The target is an OmpA-like domain-containing protein from Burkholderiaceae, or possibly one domain of it: MSKRRNFLSSVVAVALAISGCLYGSASACTIGEEAQAHLPFNTTTLSNVDRLAIADIVIEAKRWPDVQIQAVVIAGAYIGERNVDRLKEARAENVKAYLQQLGIKSENILIDKKTFTDEMVVKRPDGTFCIRQVVVELTPICKGSCAWLCDDPRVTPHSRAIK

The starting design is a minibinder of 70 residues: MSIRINLVVLRDDDSLATYENDPDVTVYPIDDDGYFRFEYDGEEYSVKYDGSNKVFKIDGVTFIFIFFDD

Predicted starting complex, target first:
């Protein structure tokens, strides 16, 4: 099943609007959860807000039936921080250790150390700046495609963190 | 002035749950001997606290306490 449009040609997909997708329905499916952590500059310890947010997405991912959970950790530092390589390493270690305490298998945790540059800073509508540092992404590990999870009534599109 | 408590529990069957200000979760002040005491699901627990991040593994169950000052 693929995602895309919305609607059309007349006869092409009569049910689209209805069943459908197409759009406004759950027929196009991405299964995953994501949490971002924002740490004070030059620190490596997850805040309590971030610890709870990460625990919440692991709880959601554990509801996926009959699959293991893959965690991809973007262990990052903003280029304006001090000792960027050390920060990335320590943040990766701390997040990985925490994910293991939450029951994610060590072999399913993939670390991507990343330096975020000035052009990656996002200005929010309220005028503040959003600087990315740590991202945790959870996805199911399937034999072949995970498309069958999209059809399982225990899994719904709204449990996905990104849309 | 109040402290909110979130407890995250990883059970030995790999299930993970969170409890926010749950009446079945009671946390006591750390005592003079340095023990952290709590009640969960009708059971009492007492563990020596070393000043770290309040994560305890007891009988195969992992308890993670997260406190918020409101």
């Amino acid at each position: 099943m693929s995602k895309r449009r919305n609607f059309l040609s007349s006869v092409v997909a009569v049910a689209l609007a209805i069943s459908g997708c197409l759009y406004g329905s759950a027929s196009a499916c991405t299964i995953g959860e994501e949490a971002q952590a924002h740490l004070p500059f030059n620190t490596t310890t997850l805040s309590n807000v971030d610890r709870l947010a990460i625990a919440d997405i692991v709880i959601e991912a554990k509801r996926w039936p009959d699959v293991q959970i893959q965690a991809v950790v973007i262990a990052g530092a903003y280029i304006g921080e001090r000792n960027v390589d050390r920060l990335k390493e320590a943040r990766a270690e701390n997040v990985k250790a925490y994910l293991q305490q939450l029951g994610i298998k060590s072999e399913n945790i993939l670390i991507d150390k990343k330096t975020f540059t000035d052009e990656m800073v996002v200005k929010r509508p309220d005028g503040t700046f959003c600087i990315r540092q740590v991202v945790v992404e959870l996805t199911p590990i399937c034999k072949g495609s995970c498309a069958w999870l999209c059809d399982d009534p225990r899994v719904t599109p709204h449990s996905r963190a990104i849309k | 002035m109040s402290i909110r408590i979130n407890l995250v529990v990883l059970r030995d069957d790999d299930s993970l749950a969170t409890y926010e200000n749950d009446p079945d979760v009671t946390v006591y002040p750390i005592d003079d001997d340095g023990y952290f005491r709590f009640e969960y699901d009708g059971e009492e627990y007492s563990v020596k606290y070393d000043g770290s991040n309040k994560v305890f593994k007891i009988d195969g169950v992992t308890f993670i306490f997260i406190f918020f000052d409101d």

The site lies on two helical stretches of the target. One contributes Asn48, Val49, Arg51, Leu52, Ala55, Asp56, Val58, Ile59 and Lys62, and the other Tyr98, Gln101 and Leu102, with Gly103 in the following loop. The binder meets this mixed hydrophobic and polar surface with its β-strands. Every structure and binding effect described here is computed rather than measured. Each round edits the working design, the best binder found up to that point, and is judged against it.

The first round combines L10D, D14Y and N53Q. The binder's Leu10 rests on the target's Leu102 and Gly103, Asp14 holds target Lys62 through a salt bridge and a backbone hydrogen bond, and Asn53 grazes target Arg51. Together the edits sharply lower predicted affinity, and no reliable pose emerges. A charge in a hydrophobic contact and the removal of an ion pair are both plausible causes.

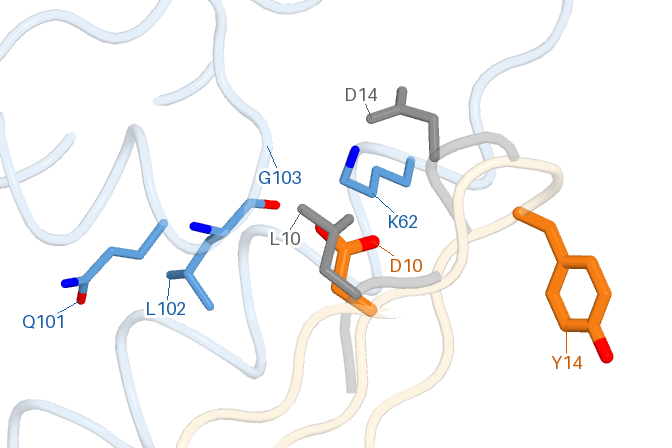
L10D and D14Y laid onto the earlier pose near Lys62, Leu102 and Gly103, with old side chains gray, new ones orange and target residues blue. These views use one predicted model apiece and draw its polar contacts as dashes; some don't hold up in repeat predictions, and the text doesn't count them.

Round two tests N6D, where the binder's first strand lies against target Leu52. After this edit, the binder is predicted to hold the target more loosely than the working design does. Asp6 only skims Leu52, binder Phe68 loses that leucine, and binder Glu20 comes close to the like-charged target Asp56. A carboxylate probably suits this hydrophobic spot less well than a neutral amide.

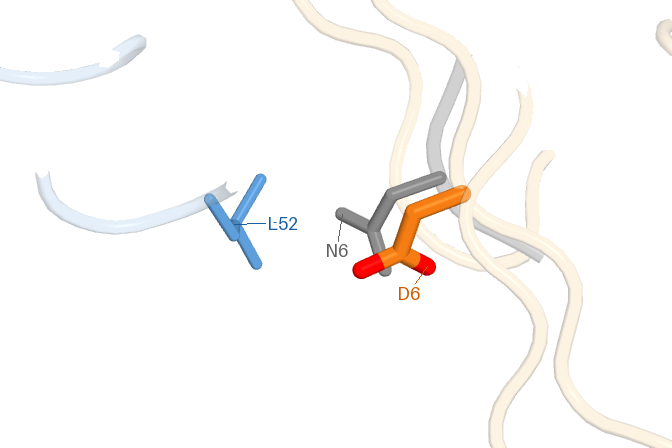
N6D beside the target's Leu52.

Round three makes I66V in the seventh strand, where the isoleucine sits against the target's Asn48, Arg51 and Leu52. In the model, the edit seems to diminish affinity greatly, and the binder can no longer be placed with confidence. Valine is only one carbon smaller, which suggests that the fit here depends on the full reach of isoleucine.

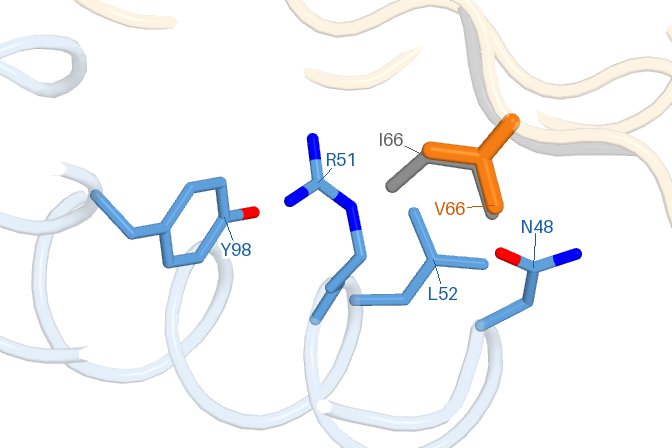
I66V with the target's Asn48, Arg51, Leu52 and Tyr98.

Round four introduces L16N. This second-strand leucine bridges the two target helices, touching Val58, Ile59, Lys62 and Leu102. The calculation suggests poorer binding. The binder adopts a different pose, in which Asn16 forms a backbone hydrogen bond with target Asn48. A small polar side chain is presumably a poor substitute in the largely hydrophobic patch that leucine fills.

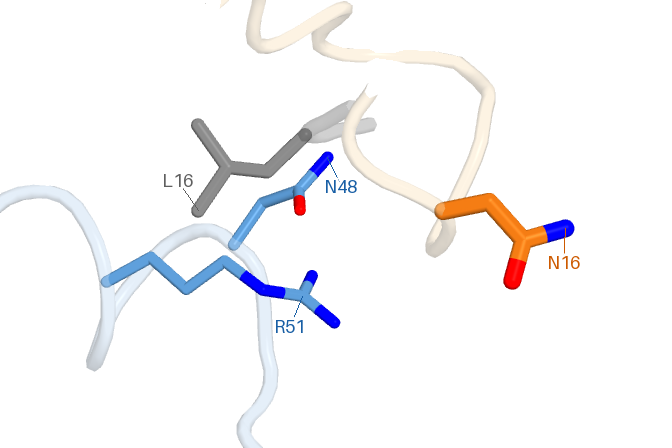
L16N near the target's Asn48 and Arg51, with the old binder laid onto the new pose.

Round five brings together V8W, D14E and N53Y. The binder's Val8 lies on target Ala55, Asp14 pairs with target Lys62, and Asn53 brushes target Arg51. The variant's predicted affinity is far lower than that of the working design, and its pose is uncertain. Tryptophan may be too bulky for the space over Ala55, although the other edits could also be responsible.

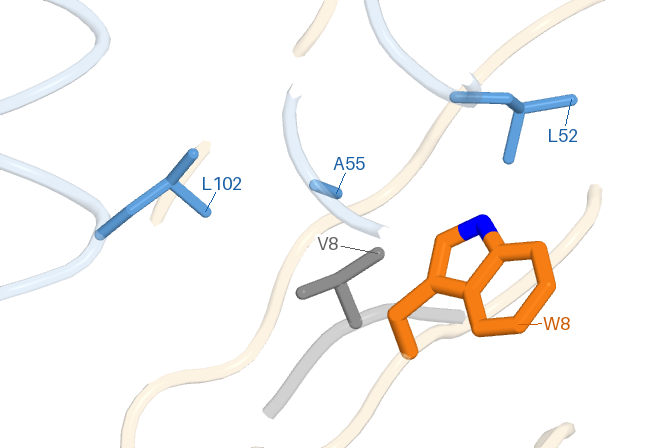
V8W with the target's Leu52, Ala55 and Leu102.

Round six applies L10P, V55M and I64W. All three original side chains face the end of the target's second helical stretch, with Leu10 on Leu102 and Gly103, Val55 on Gln101, and Ile64 on Tyr98. This variant is predicted to be a much weaker binder, with no dependable placement. Proline tends to disrupt a strand and the larger side chains could crowd the helix, but these effects cannot be separated.

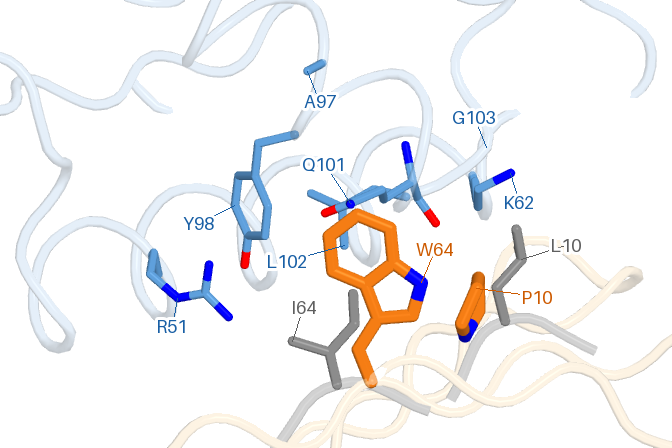
I64W and L10P laid onto the earlier pose near the target's Tyr98, Gln101, Leu102 and Gly103.

Round seven pairs A17Y with I66V. The binder's Ala17 has only a glancing contact with target Ile59, while Ile66 meets the target's Asn48, Arg51 and Leu52. The pair lowers computed affinity by a wide margin. Tyr17 remains at the fringe of Ile59, Val66 keeps Asn48 and Leu52 but loses Arg51, and binder Ile64 parts from target Tyr98. Given round three, the valine is the likelier cause.

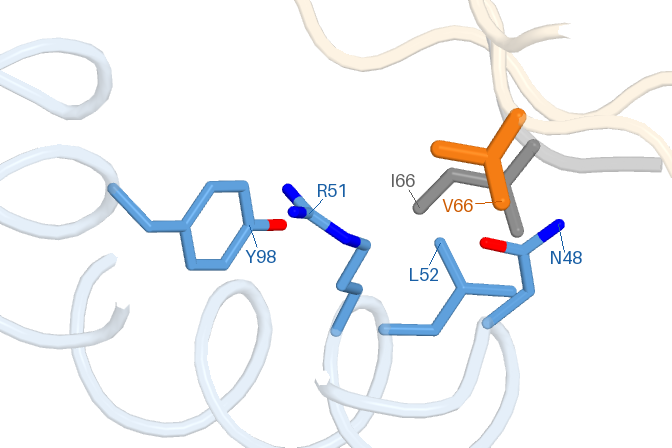
I66V with the target's Asn48, Arg51, Leu52 and Tyr98.

Round eight takes A17Y alone, again replacing the alanine that grazes target Ile59. After this edit, the binder is expected to hold on more tightly, and the variant becomes the working design. Tyr17 touches Ile59 just as lightly, so the contacts do not explain the gain. An indirect effect is possible, since tyrosine generally favors a β-strand more than alanine does.

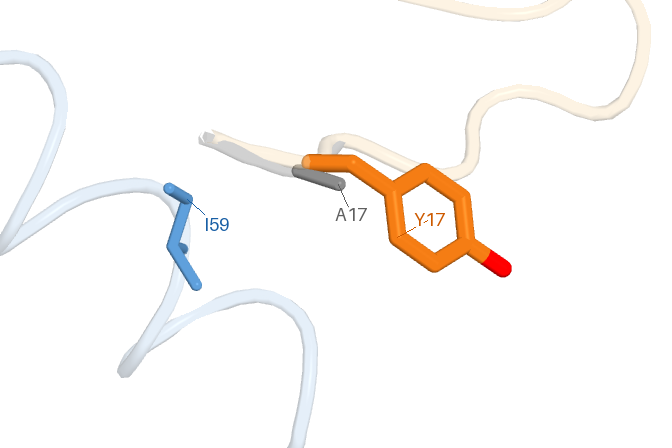
A17Y beside the target's Ile59.

Round nine combines Y17S with F63Y. The binder's Tyr17 skims target Ile59, and Phe63 has no lasting contact with the target. The edits seem to leave predicted affinity about intact, and the working design is retained. Ser17 and Tyr63 reproduce the earlier contact pattern. Unless the two edits offset each other, position 17 does not appear to need an aromatic ring.

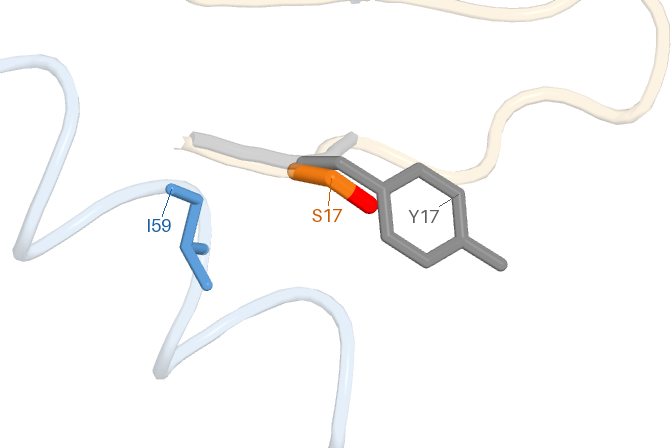
Y17S beside the target's Ile59.

Round ten tests N6K, L10R and T18A, replacing residues that rest on the target's Leu52, on Leu102 and Gly103, and on Ile59, respectively. The prediction points to much poorer binding. Lys6 and Arg10 keep those partners, and Arg10 adds hydrogen bonds to the backbone of the target's Gln100 and Gln101. However, Ala18 hardly reaches Ile59, binder Val55 leaves target Gln101, and binder Ile64 leaves target Tyr98. The new polar bonds apparently do not repay the lost packing.

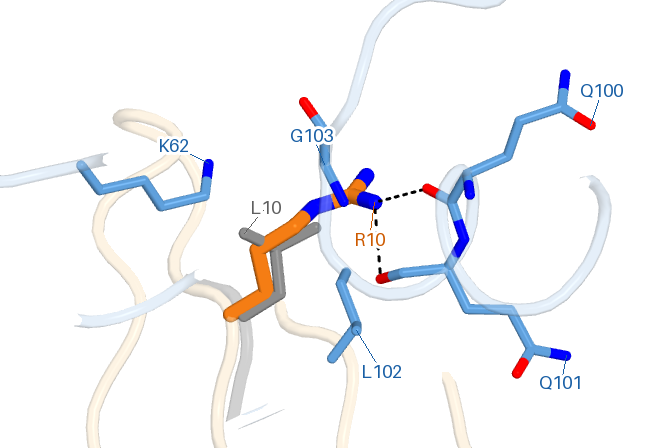
L10R with the target's Gln100, Gln101, Leu102 and Gly103.

Round eleven makes L16F, enlarging the leucine that touches the target's Val58, Ile59, Lys62 and Leu102. The variant's computed affinity is about the same as that of the working design, which stays in place. The pose changes, however, and Phe16 lies against target Arg51. The similar outcome thus seems to reflect another way of docking, and does not show that phenylalanine fits the leucine's patch.

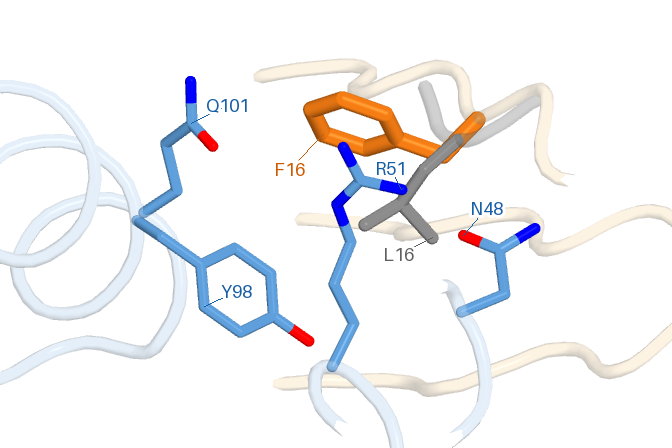
L16F near the target's Asn48, Arg51, Tyr98 and Gln101, with the old binder laid onto the new pose.

Round twelve reverses a charge with E20R, at a second-strand position that makes no persistent target contact. The variant is modelled as a weaker binder than the working design. Arg20 finds no steady partner either, while the binder's Thr18, Val55 and Ile64 lose the target's Ile59, Gln101 and Tyr98, respectively. That loosening may account for the result, though its cause is unclear.

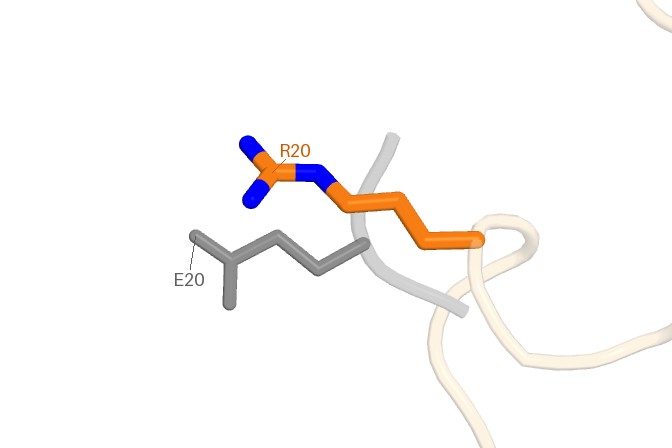
E20R with the old binder laid onto the new pose and no target residue near enough to draw.

Round thirteen joins L10R and I66V, altering both the contact with the target's Leu102 and Gly103 and the contact with Asn48, Arg51 and Leu52. The combination steeply lowers predicted affinity and yields no trustworthy pose. Since I66V has a similar effect alone, the round says little about arginine except that it does not compensate.

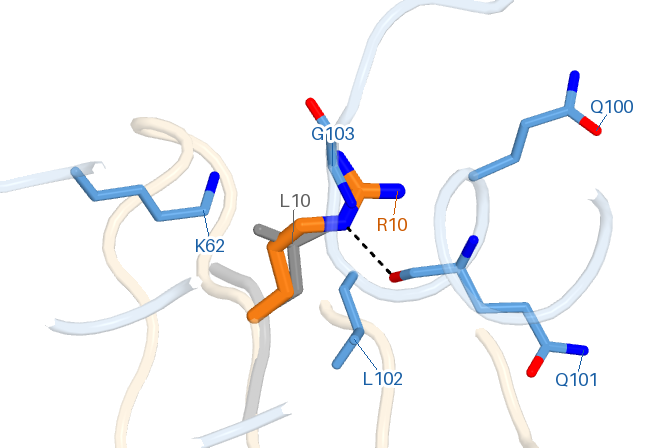
L10R with the target's Lys62, Gln100, Gln101, Leu102 and Gly103.

Round fourteen combines E20R, Y40F and F68E. The binder's Glu20 and Tyr40 have no stable target contacts, whereas Phe68 covers the target's Asn48, Val49 and Leu52. After these edits, the binder is predicted to hold on more tightly, and all three enter the working design. Arg20 now forms a salt bridge with target Asp56, Glu68 retains only Leu52, and Phe40 makes no steady contact. Binder Thr18 also eases away from target Ile59. The salt bridge may help, but E20R alone neither forms it nor improves the prediction, so the gain belongs to the combination.

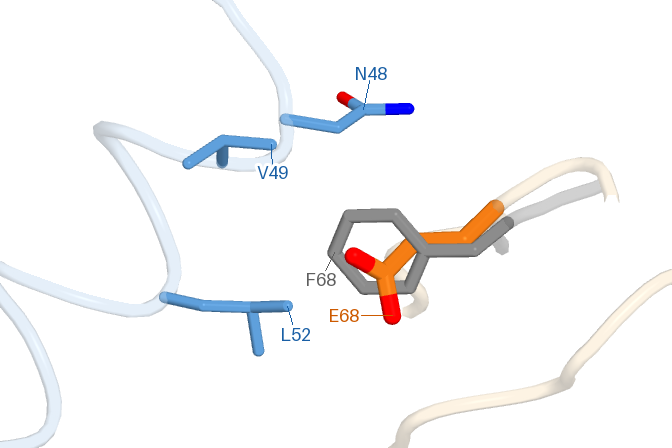
F68E with the target's Asn48, Val49 and Leu52.

Round fifteen introduces T18K, where the threonine now only brushes the target's Asp56 and Ile59. By prediction, the edit diminishes affinity. Lys18 forms a salt bridge with Asp56, but binder Arg20 loses its own. Binder Asn53 gains a hydrogen bond to target Asn48, while binder Val8 and Val55 leave the target's Ala55 and Gln101. The two cations probably compete for one carboxylate, exchanging one ion pair for another at the expense of packing.

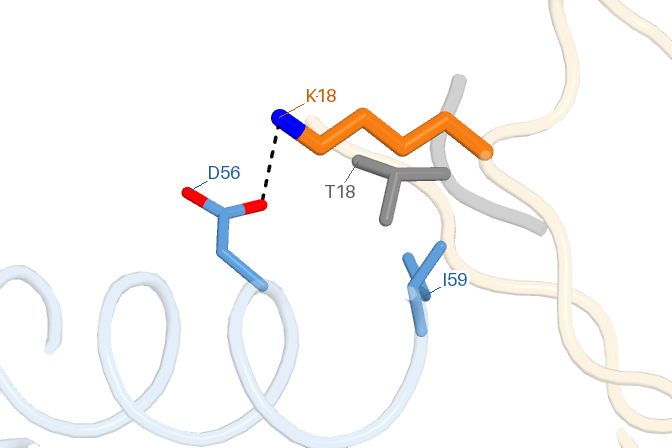
T18K with the target's Asp56 and Ile59.

Round sixteen applies L16Y, T18V and I64V. The binder's Leu16 occupies the patch around target Val58, Ile59, Lys62 and Leu102, Thr18 skims target Asp56 and Ile59, and Ile64 rests on target Tyr98 and Gln101. The calculation suggests far poorer binding and gives no reliable pose. Both earlier replacements of Leu16 move the binder, which makes tyrosine a suspect, although shortening Ile64 could also contribute.

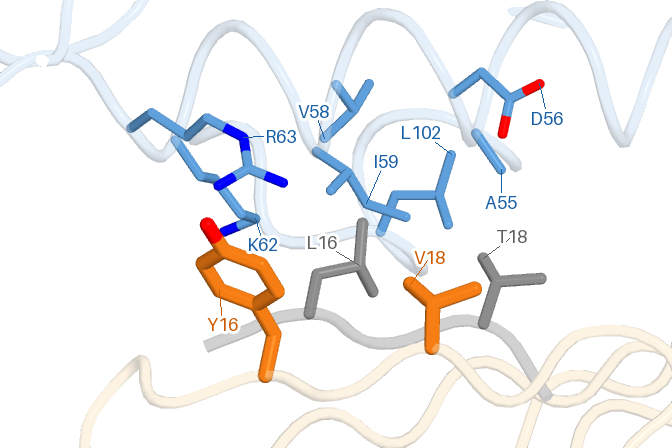
L16Y and T18V with the target's Ala55, Asp56, Val58, Ile59, Lys62 and Leu102.

Round seventeen pairs T18I with K54Y. The binder's Thr18 lightly touches the target's Asp56 and Ile59, and Lys54 sits in a loop without steady target contact. The variant's expected affinity is higher, and it becomes the working design. Ile18 settles against the target's Ala55 and Ile59, while Tyr54 gains no lasting partner. Better hydrophobic packing at position 18 is the natural inference, though neither edit is tested alone.

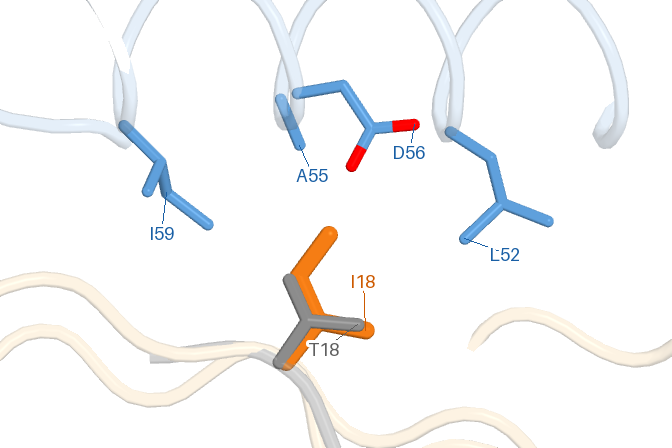
T18I with the target's Leu52, Ala55, Asp56 and Ile59.

Round eighteen tests L10Y, replacing the leucine on the target's Leu102 and Gly103. This variant is predicted to be a far weaker binder than the working design. Tyr10 keeps both contacts and adds hydrogen bonds to the backbone of target Gln101 and Gly103. Yet binder Asp14 loses its salt bridge and hydrogen bond to target Lys62, and binder Leu16 loses target Val58. The ring appears to be accommodated at the cost of the neighboring strand's contacts.

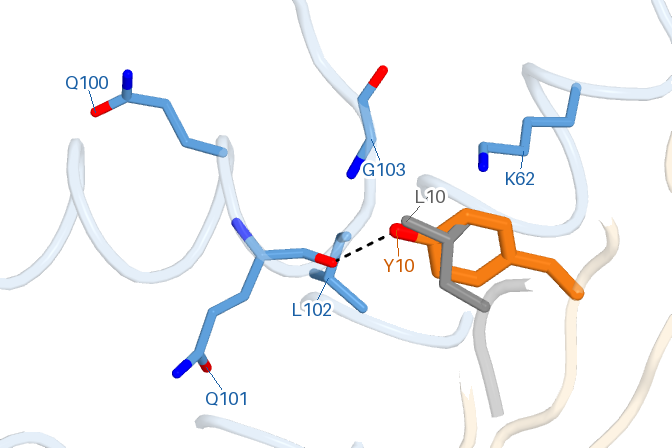
L10Y with the target's Lys62, Gln101, Leu102 and Gly103.

Round nineteen combines V8I, L10V and R20A. By now the binder's Val8 only grazes target Ala55 and Leu102, Leu10 lies on target Leu102 and Gly103, and Arg20 pairs with target Asp56. These edits lower modelled affinity substantially. Ile8 makes fuller contact with Ala55 and Leu102, but Val10 loses Gly103 and Ala20 has no steady partner. The losses presumably outweigh whatever Ile8 adds.

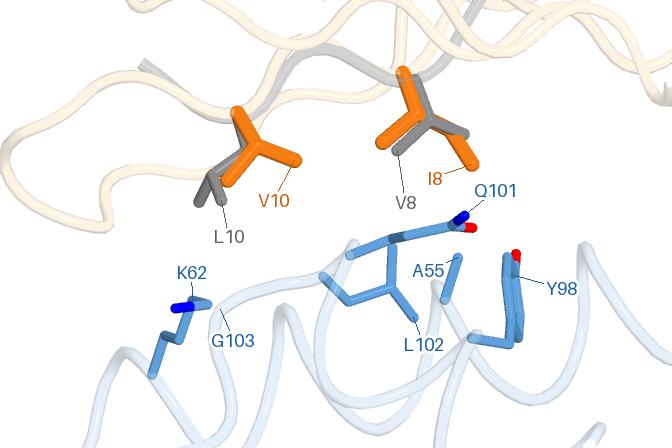
L10V and V8I with the target's Ala55, Leu102 and Gly103.

The best design overall comes from round seventeen and carries A17Y, T18I, E20R, Y40F, K54Y and F68E. Its interface is modelled with confidence, and it is predicted to bind far better than the starting design. Its sequence is: MSIRINLVVLRDDDSLYIYRNDPDVTVYPIDDDGYFRFEFDGEEYSVKYDGSNYVFKIDGVTFIFIFEDD

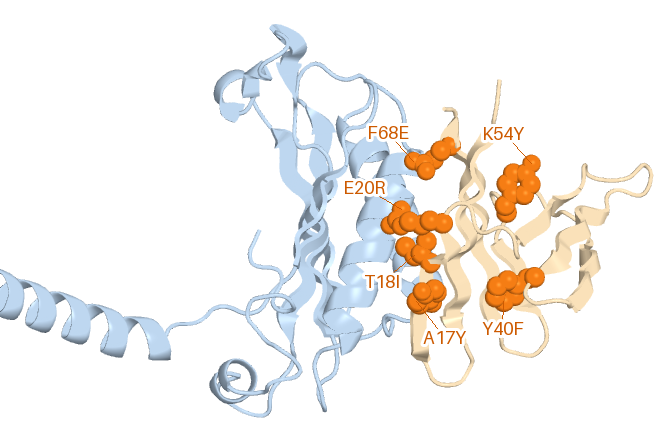
The whole final complex, with the target pale blue, the binder pale orange and the side chains that differ from the start as orange spheres.

Against this target, the predictions favor closely fitted aliphatic side chains across the two helices. The binder's Ile66 serves the target's Asn48, Arg51 and Leu52, Leu10 covers Leu102 and Gly103, and Leu16 holds the pose at Val58, Ile59, Lys62 and Leu102. Isoleucine at position 18 appears to suit target Ala55 and Ile59. The binder's Val55 and Ile64 extend the packing to target Gln101 and Tyr98, contacts that often vanish in variants predicted to be weaker.

Around this core, the favored design has an acidic Asp14 opposite target Lys62 and a basic Arg20 opposite target Asp56, the latter pair forming only with accompanying edits. A neutral Asn6 is preferred to aspartate beside target Leu52, and the backbone of binder Phe67 bonds to target Asn48. Positions 17 and 68 seem less particular about side-chain type.

The predictions argue against shortening Ile66, making position 16 small and polar, or placing a second cation at position 18 beside Arg20. They also discourage replacing Leu10, since every variant that does so fares far worse, although only tyrosine is tested alone. A new hydrogen bond or salt bridge is not expected to help when it displaces the packing and ion pairs already in place.